# Designing an antibody Fv against a Lachnospiraceae acyltransferase

The target is an acyltransferase from Lachnospiraceae: MENAAYISPKCFFGSNKMHFGKGTFINYASFFDGSADIWIGGNCNIGMDCRFITGTHLIEDPSRRAGRYIAEPINIGNGCWIGAGVTILPGVTIGDGTVIGAGAVVTSNCENNSIYAGVPAKLIRRID

The starting Fv, numbered sequentially along each chain, is: VH: QVQLQHSGGGLEQPGGSLRISCAASGFTEDFLGSSWVRQAPGKGLQWVSTIKAILDLTHYADSVRGRFTVSRDTSKNMVYLQMNSLRVEDTALYYCVKRNGDKQFWGQGTLVTVSS VL: DIQMTQSPATLSVSPGETVTLSCRASQSVMNFLAWYRHKAGQAPMILVSGGSTRASGAPARFSGSGYGTEFTLTITSLQSEDFAVYYCLQYMGESLTFGQGTKVEVK

All structures and binding effects here are predicted by computation, not measured in a laboratory.

## CDR-H2 and CDR-L1

With VH p.Ile54Met, the predicted hold of the binder on the target is essentially unchanged. Ile54 lies in CDR-H2, against target Thr56 and Pro90. Methionine keeps Pro90 and trades Thr56 for Leu89, while VH Leu57 loses touch with target Thr107. Either nonpolar side chain seems to suit this patch. The starting design remains the reference, the best design so far and the basis for the next mutant.

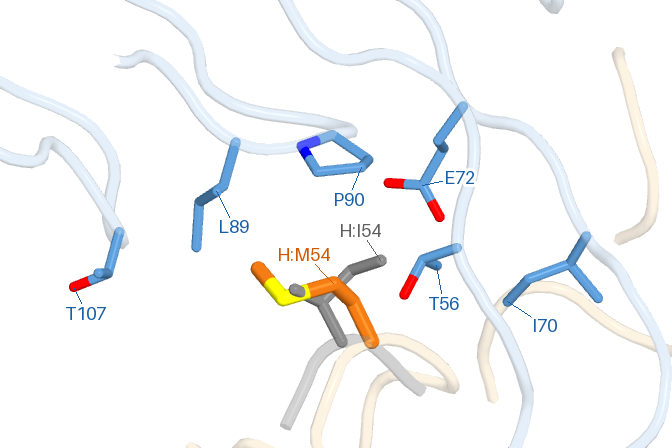
VH p.Ile54Met near target Thr56, Leu89 and Pro90, with the old side chain gray, the new one orange and target residues blue. The close-ups each come from a single predicted structure, whose polar contacts are dashed; some don't hold up in repeat predictions, and the text doesn't count them.

The next edit is VL p.Ser28Leu, in CDR-L1. The predicted outcome for binding is a steep decline. Ser28 hydrogen-bonds to target Asn112 through its backbone, which leucine could in principle also do. The mutant cannot be placed reliably on the target, so its contacts offer no explanation. The reference stays.

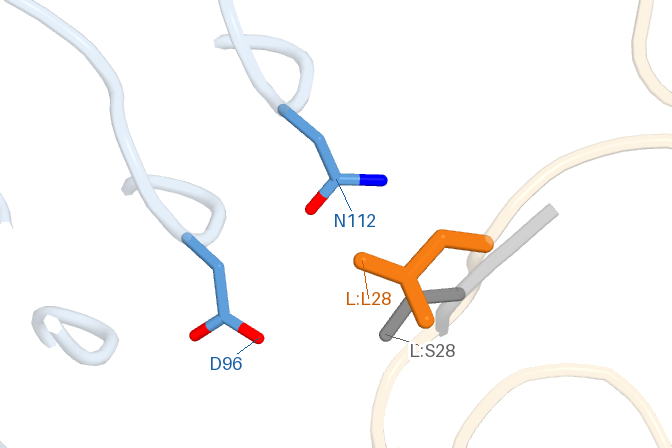
VL p.Ser28Leu with target Asp96 and Asn112.

The VH p.Leu57Ala mutant is predicted to be about affinity-neutral. Shortening this CDR-H2 side chain removes its packing against target Thr107, and VL Glu94 lets go of target Ser108. Meanwhile VH Ile54 reaches target Glu72, and VL Tyr67 hydrogen-bonds to target Asp96. The Leu57 contact appears replaceable, but the edit brings no advantage and is not kept.

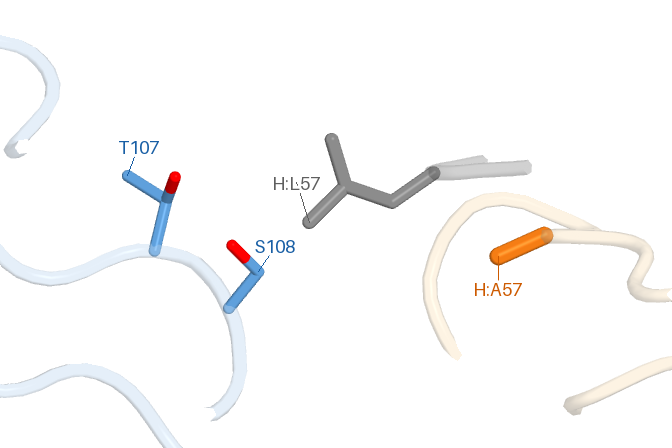
VH p.Leu57Ala with target Thr107 and Ser108.

With VH p.Ile54Asp, the modelled hold on the target loosens. Aspartate still lies against target Thr56 and Pro90 and even adds a hydrogen bond to Thr56, although VH Asp30 loses its contact with target Leu58. Since isoleucine and methionine both serve here, the likely cost is stripping water from a charged group beside a nonpolar proline. Isoleucine stays.

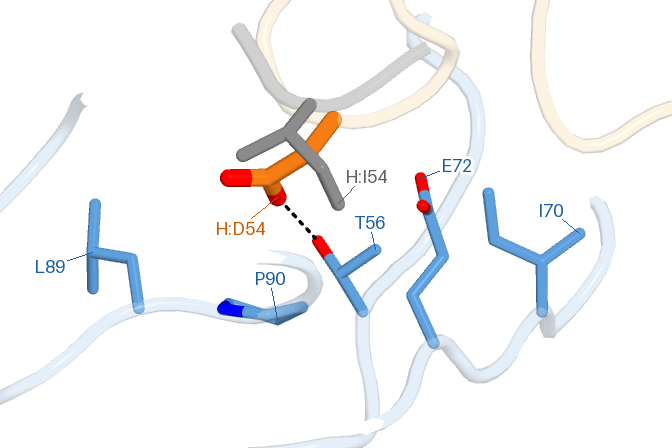
VH p.Ile54Asp with target Thr56, Leu89 and Pro90.

Two edits are made together, VH p.Leu57Asn and VL p.Met30Phe. The computed outcome for binding is a severe decline. In the reference, Leu57 touches target Thr107, and Met30 of CDR-L1 lies across target Gly77, Gly95 and Asp96. A rigid ring may fit that surface less well than flexible methionine, but the mutant has no trustworthy pose and neither edit can be singled out. Both are dropped.

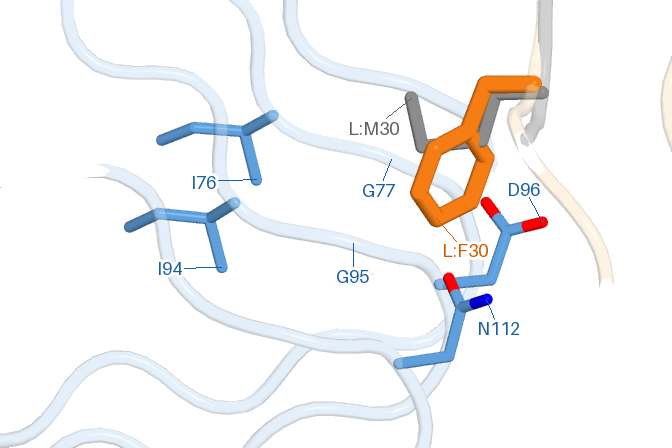
VL p.Met30Phe, laid onto the earlier design's pose, with target Gly77, Gly95 and Asp96.

## CDR-H1 and the light-chain loops

The VH p.Gly33Arg mutant is predicted to be affinity-enhancing. Gly33, in CDR-H1, has no lasting contact with the target. Arginine forms a salt bridge with target Glu72, which VH Arg99 gives up, and a hydrogen bond to the backbone of target Gly91. VL Glu94 also shifts its hydrogen bond from target Ser108 to the Asn109 backbone. The gain plausibly comes from a long donor reaching polar groups that glycine cannot. This mutant becomes the reference.

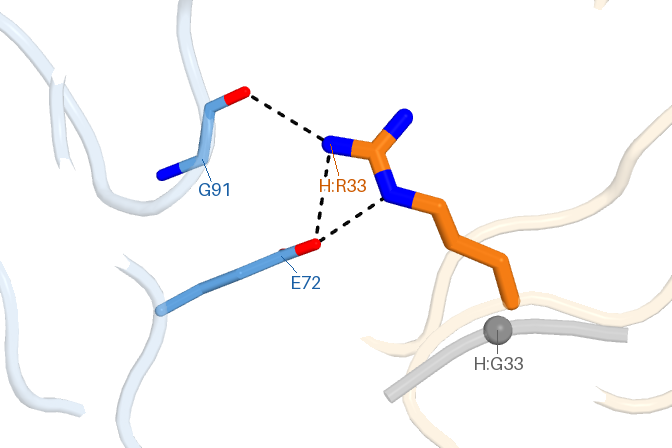
VH p.Gly33Arg with target Glu72 and Gly91.

With VL p.Gly93Leu, the predicted hold tightens. In CDR-L3, Gly93 only grazes target Asn109, whereas leucine rests against target Glu111. VH Lys52 also gains a hydrogen bond to the backbone of target Thr107. Glutamate has a nonpolar stem beneath its charged tip, which may be what gives leucine a useful surface. The edit joins Arg33 in the reference.

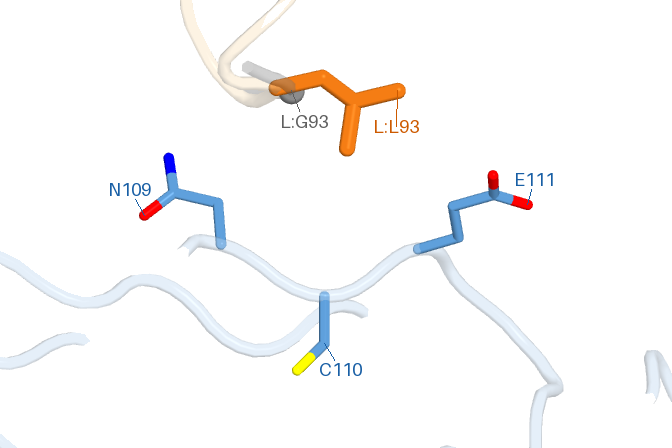
VL p.Gly93Leu with target Asn109, Cys110 and Glu111.

The binder next receives VL p.Asn31Arg. The expected outcome for binding is no real change. Although the position belongs to CDR-L1, neither asparagine nor arginine makes a persistent contact with the target. Elsewhere, VH Asp30 slips off target Leu58. A long charged side chain apparently adds little without a partner in reach, and Asn31 is retained.

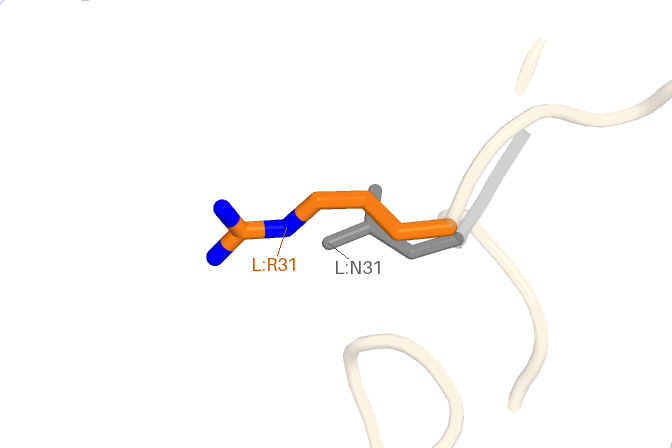
VL p.Asn31Arg, with no target residue close enough to be drawn.

The mutant combining VH p.Asp30Gly and VL p.Phe32Thr is predicted to be affinity-enhancing. Asp30, in CDR-H1, packs against target Leu58, Arg68 and Ile70 and forms a salt bridge with Arg68. Glycine exchanges all this for a backbone-to-backbone hydrogen bond with target Tyr69. In CDR-L1, Phe32 covers target Asn75 and Thr93, while threonine only brushes Thr93.

Around them, VL Met30 picks up target Asn75 and Gly95, VL Met92 picks up target Asn112, and VH Leu32 leaves target Ile70. Smaller side chains may let the loops settle closer, though the credit cannot be divided between the edits. Both enter the reference.

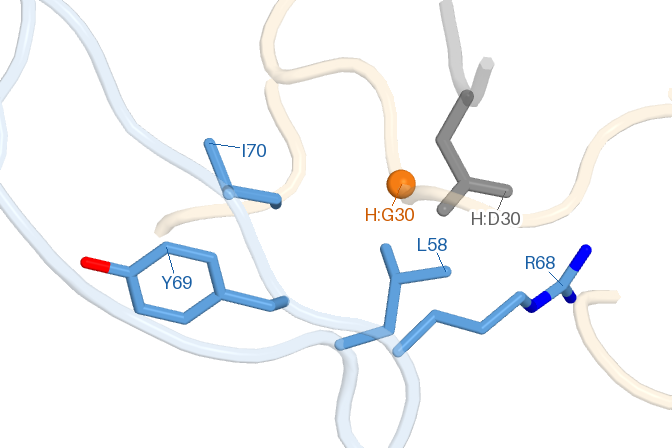
VH p.Asp30Gly with target Leu58, Arg68, Tyr69 and Ile70.

With VL p.Glu94Lys, the modelled hold loosens sharply. Glu94 of CDR-L3 packs against target Ser108 and Asn109 and hydrogen-bonds to the Asn109 backbone, but lysine scarcely reaches Ser108. Three VH hydrogen bonds in the current reference also vanish: Gly30 to target Tyr69, Arg33 to Asn109, and Lys52 to Thr107. Arg33 regains its salt bridge with target Glu72, evidently without making up the loss. Replacing an acceptor with a positive donor seems to unsettle the wider interface, so Glu94 stays.

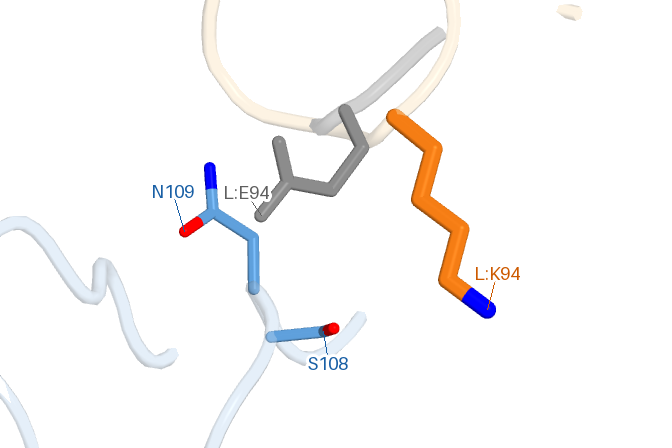
VL p.Glu94Lys with target Ser108 and Asn109.

## The heavy- and light-chain contacts around Glu72 and Asn109 to Asn112

VH p.Arg33Tyr and VL p.Leu93Thr are introduced together. The predicted outcome for binding is a decline. Tyrosine preserves the hydrogen bond to the target Gly91 backbone but not the one to Asn109. Threonine gives up leucine's packing on target Glu111 and only skims Asn109. New contacts from VL Tyr67 to target Asn78 and from VL Met92 to target Thr93 do not appear to compensate. Either edit could be responsible, and neither is kept.

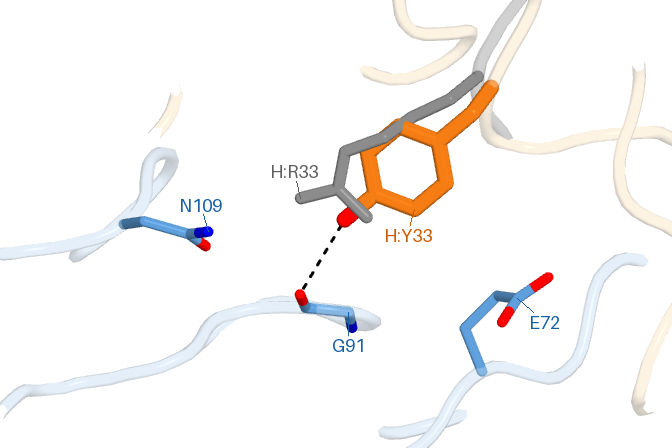
VH p.Arg33Tyr with target Glu72, Gly91 and Asn109.

The mutant carrying VH p.Gly101Ser and VL p.Ser28Ala is computed to be roughly affinity-neutral. In CDR-H3, serine keeps the backbone hydrogen bond to target Glu72, adds a side-chain one, and touches target Pro73. However, VH Asp102 now sits near the like charge of Glu72. VL Ala28 keeps the backbone bond to target Asn112 but loses the bond that Ser28 makes to target Asp96 in this reference. Gains and losses may cancel, and the reference stands.

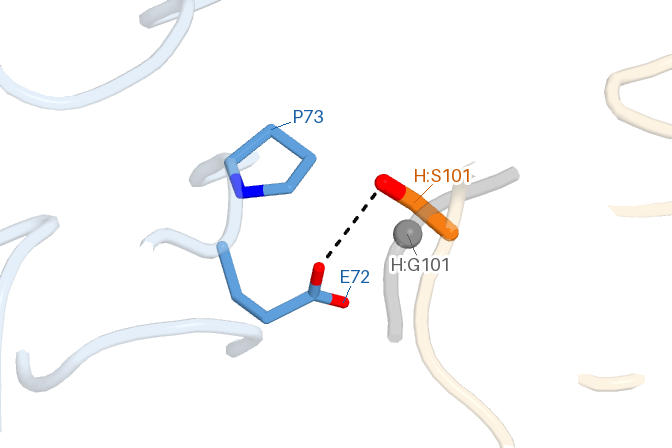
VH p.Gly101Ser with target Glu72 and Pro73.

With VH p.Gly30Phe and VL p.Gln27Met, the predicted hold loosens. Phenylalanine packs against target Leu58 and Arg68, much as aspartate did, and the backbone bond to target Tyr69 is lost. In CDR-L1, methionine cannot reproduce the hydrogen bond from Gln27 to target Asn112. Other contacts shift too, with VL Met30 leaving target Asn75 and Thr93 for Asp96. Each edit removes a hydrogen bond, so either may contribute, and both are discarded.

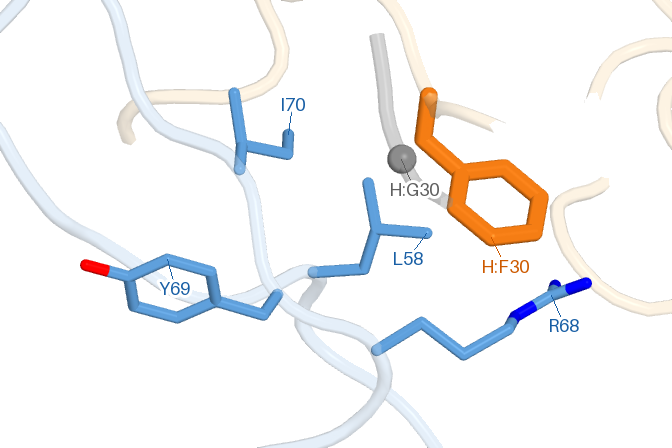
VH p.Gly30Phe with target Leu58, Arg68, Tyr69 and Ile70.

The binder is given VL p.Met30Tyr and VL p.Leu93Ser. The modelled outcome for binding is a large decline. Tyrosine hydrogen-bonds to both the backbone and side chain of target Asp96, but loses methionine's contacts with Asn75 and Gly95. Serine, like threonine, fails to pack on target Glu111. In VH, Gly30 and Arg33 lose their bonds to target Tyr69 and Asn109. Both mutants with a ring at VL position 30 fare badly, which hints at a poor fit, but each carries a second edit. The reference is unchanged.

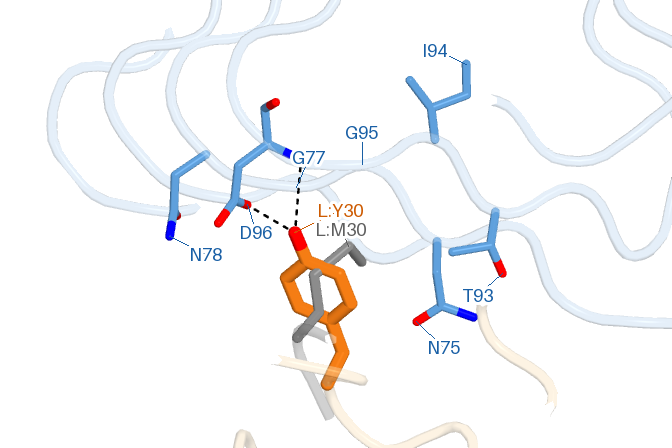
VL p.Met30Tyr with target Asn75, Gly77, Thr93, Gly95 and Asp96.

The VL p.Ser28Lys mutant is predicted to be close to affinity-neutral. Lysine keeps the backbone bond to target Asn112 and loses serine's bond to target Asp96, with no salt bridge in its place. VL Met30 also loses target Gly95. The Asp96 bond thus seems dispensable. Because long lysine is tolerated here, length alone is unlikely to explain the leucine result, though that arose in the starting design. Serine is retained.

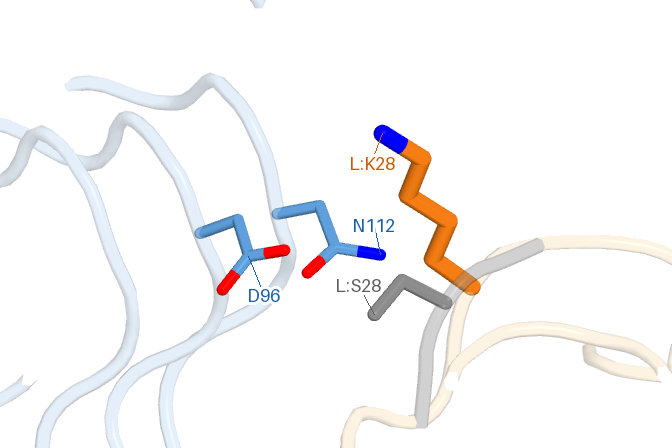
VL p.Ser28Lys with target Asp96 and Asn112.

With VH p.Arg33Asn, the predicted hold loosens. Arginine bonds to the target Gly91 backbone and to Asn109, while asparagine makes no sustained contact. VH Lys52 also loses its bond to the target Thr107 backbone. Asparagine can donate hydrogen bonds too, but it is probably too short to span this gap. Arg33 stays.

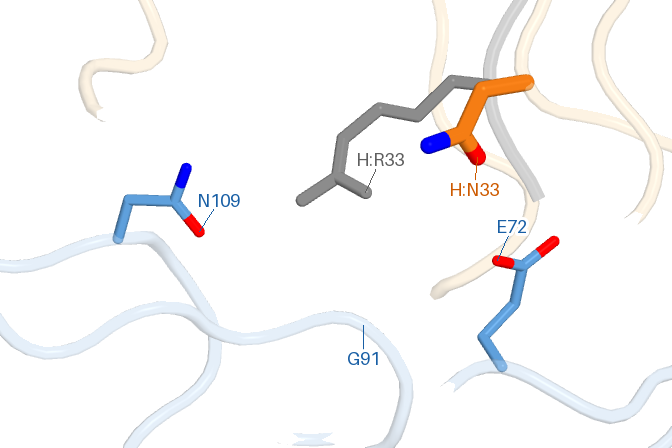
VH p.Arg33Asn with target Glu72, Gly91 and Asn109.

## What the acyltransferase wants from a binder

The best design overall carries VH p.Asp30Gly, VH p.Gly33Arg, VL p.Phe32Thr and VL p.Gly93Leu. It has a confidently modelled interface and is predicted to bind far better than the starting Fv.

Its sequence is: VH: QVQLQHSGGGLEQPGGSLRISCAASGFTEGFLRSSWVRQAPGKGLQWVSTIKAILDLTHYADSVRGRFTVSRDTSKNMVYLQMNSLRVEDTALYYCVKRNGDKQFWGQGTLVTVSS VL: DIQMTQSPATLSVSPGETVTLSCRASQSVMNTLAWYRHKAGQAPMILVSGGSTRASGAPARFSGSGYGTEFTLTITSLQSEDFAVYYCLQYMLESLTFGQGTKVEVK

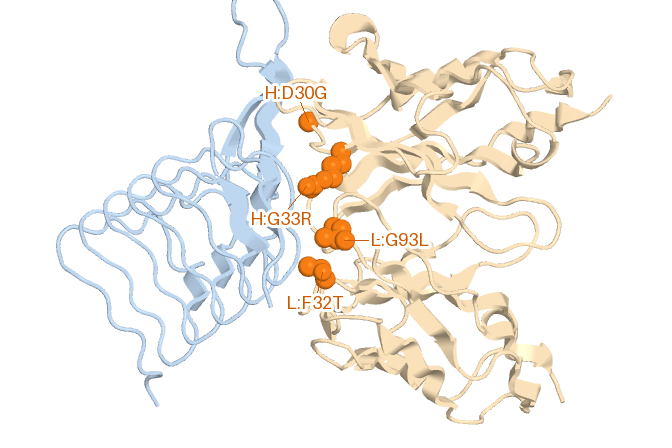
The whole final complex, with the target pale blue, the binder pale orange and the side chains that differ from the start as orange spheres.

The predictions favor a binder that hydrogen-bonds to the target's exposed backbone. The best-supported side chains are a long donor, arginine, at VH 33 for target Gly91 and Asn109, and an acceptor, glutamate, at VL 94 for the Asn109 backbone. Small residues at VH 30 and VL 32 are favored as a pair, with VH Gly30 meeting the backbone of target Tyr69. VH Lys52 bonds to the target Thr107 backbone, VH Gly101 holds target Glu72, and VL Gln27, Ser28 and Met92 gather around target Asn112.

Between these bonds, the predictions favor nonpolar, non-aromatic packing: isoleucine or methionine at VH 54 against target Leu89 and Pro90, leucine at VL 93 against target Glu111, and, less certainly, methionine at VL 30 across target Asn75, Gly77, Thr93 and Gly95.

They disfavor aspartate at VH 54, a short side chain at VH 33, lysine at VL 94 and leucine at VL 28. Rings at VH 30, VH 33 or VL 30 and small polar residues at VL 93 are also suspect, although these appear only in double mutants. An added hydrogen bond or salt bridge is no guarantee of better predicted binding, so each edit should be weighed against what the rest of the interface gives up.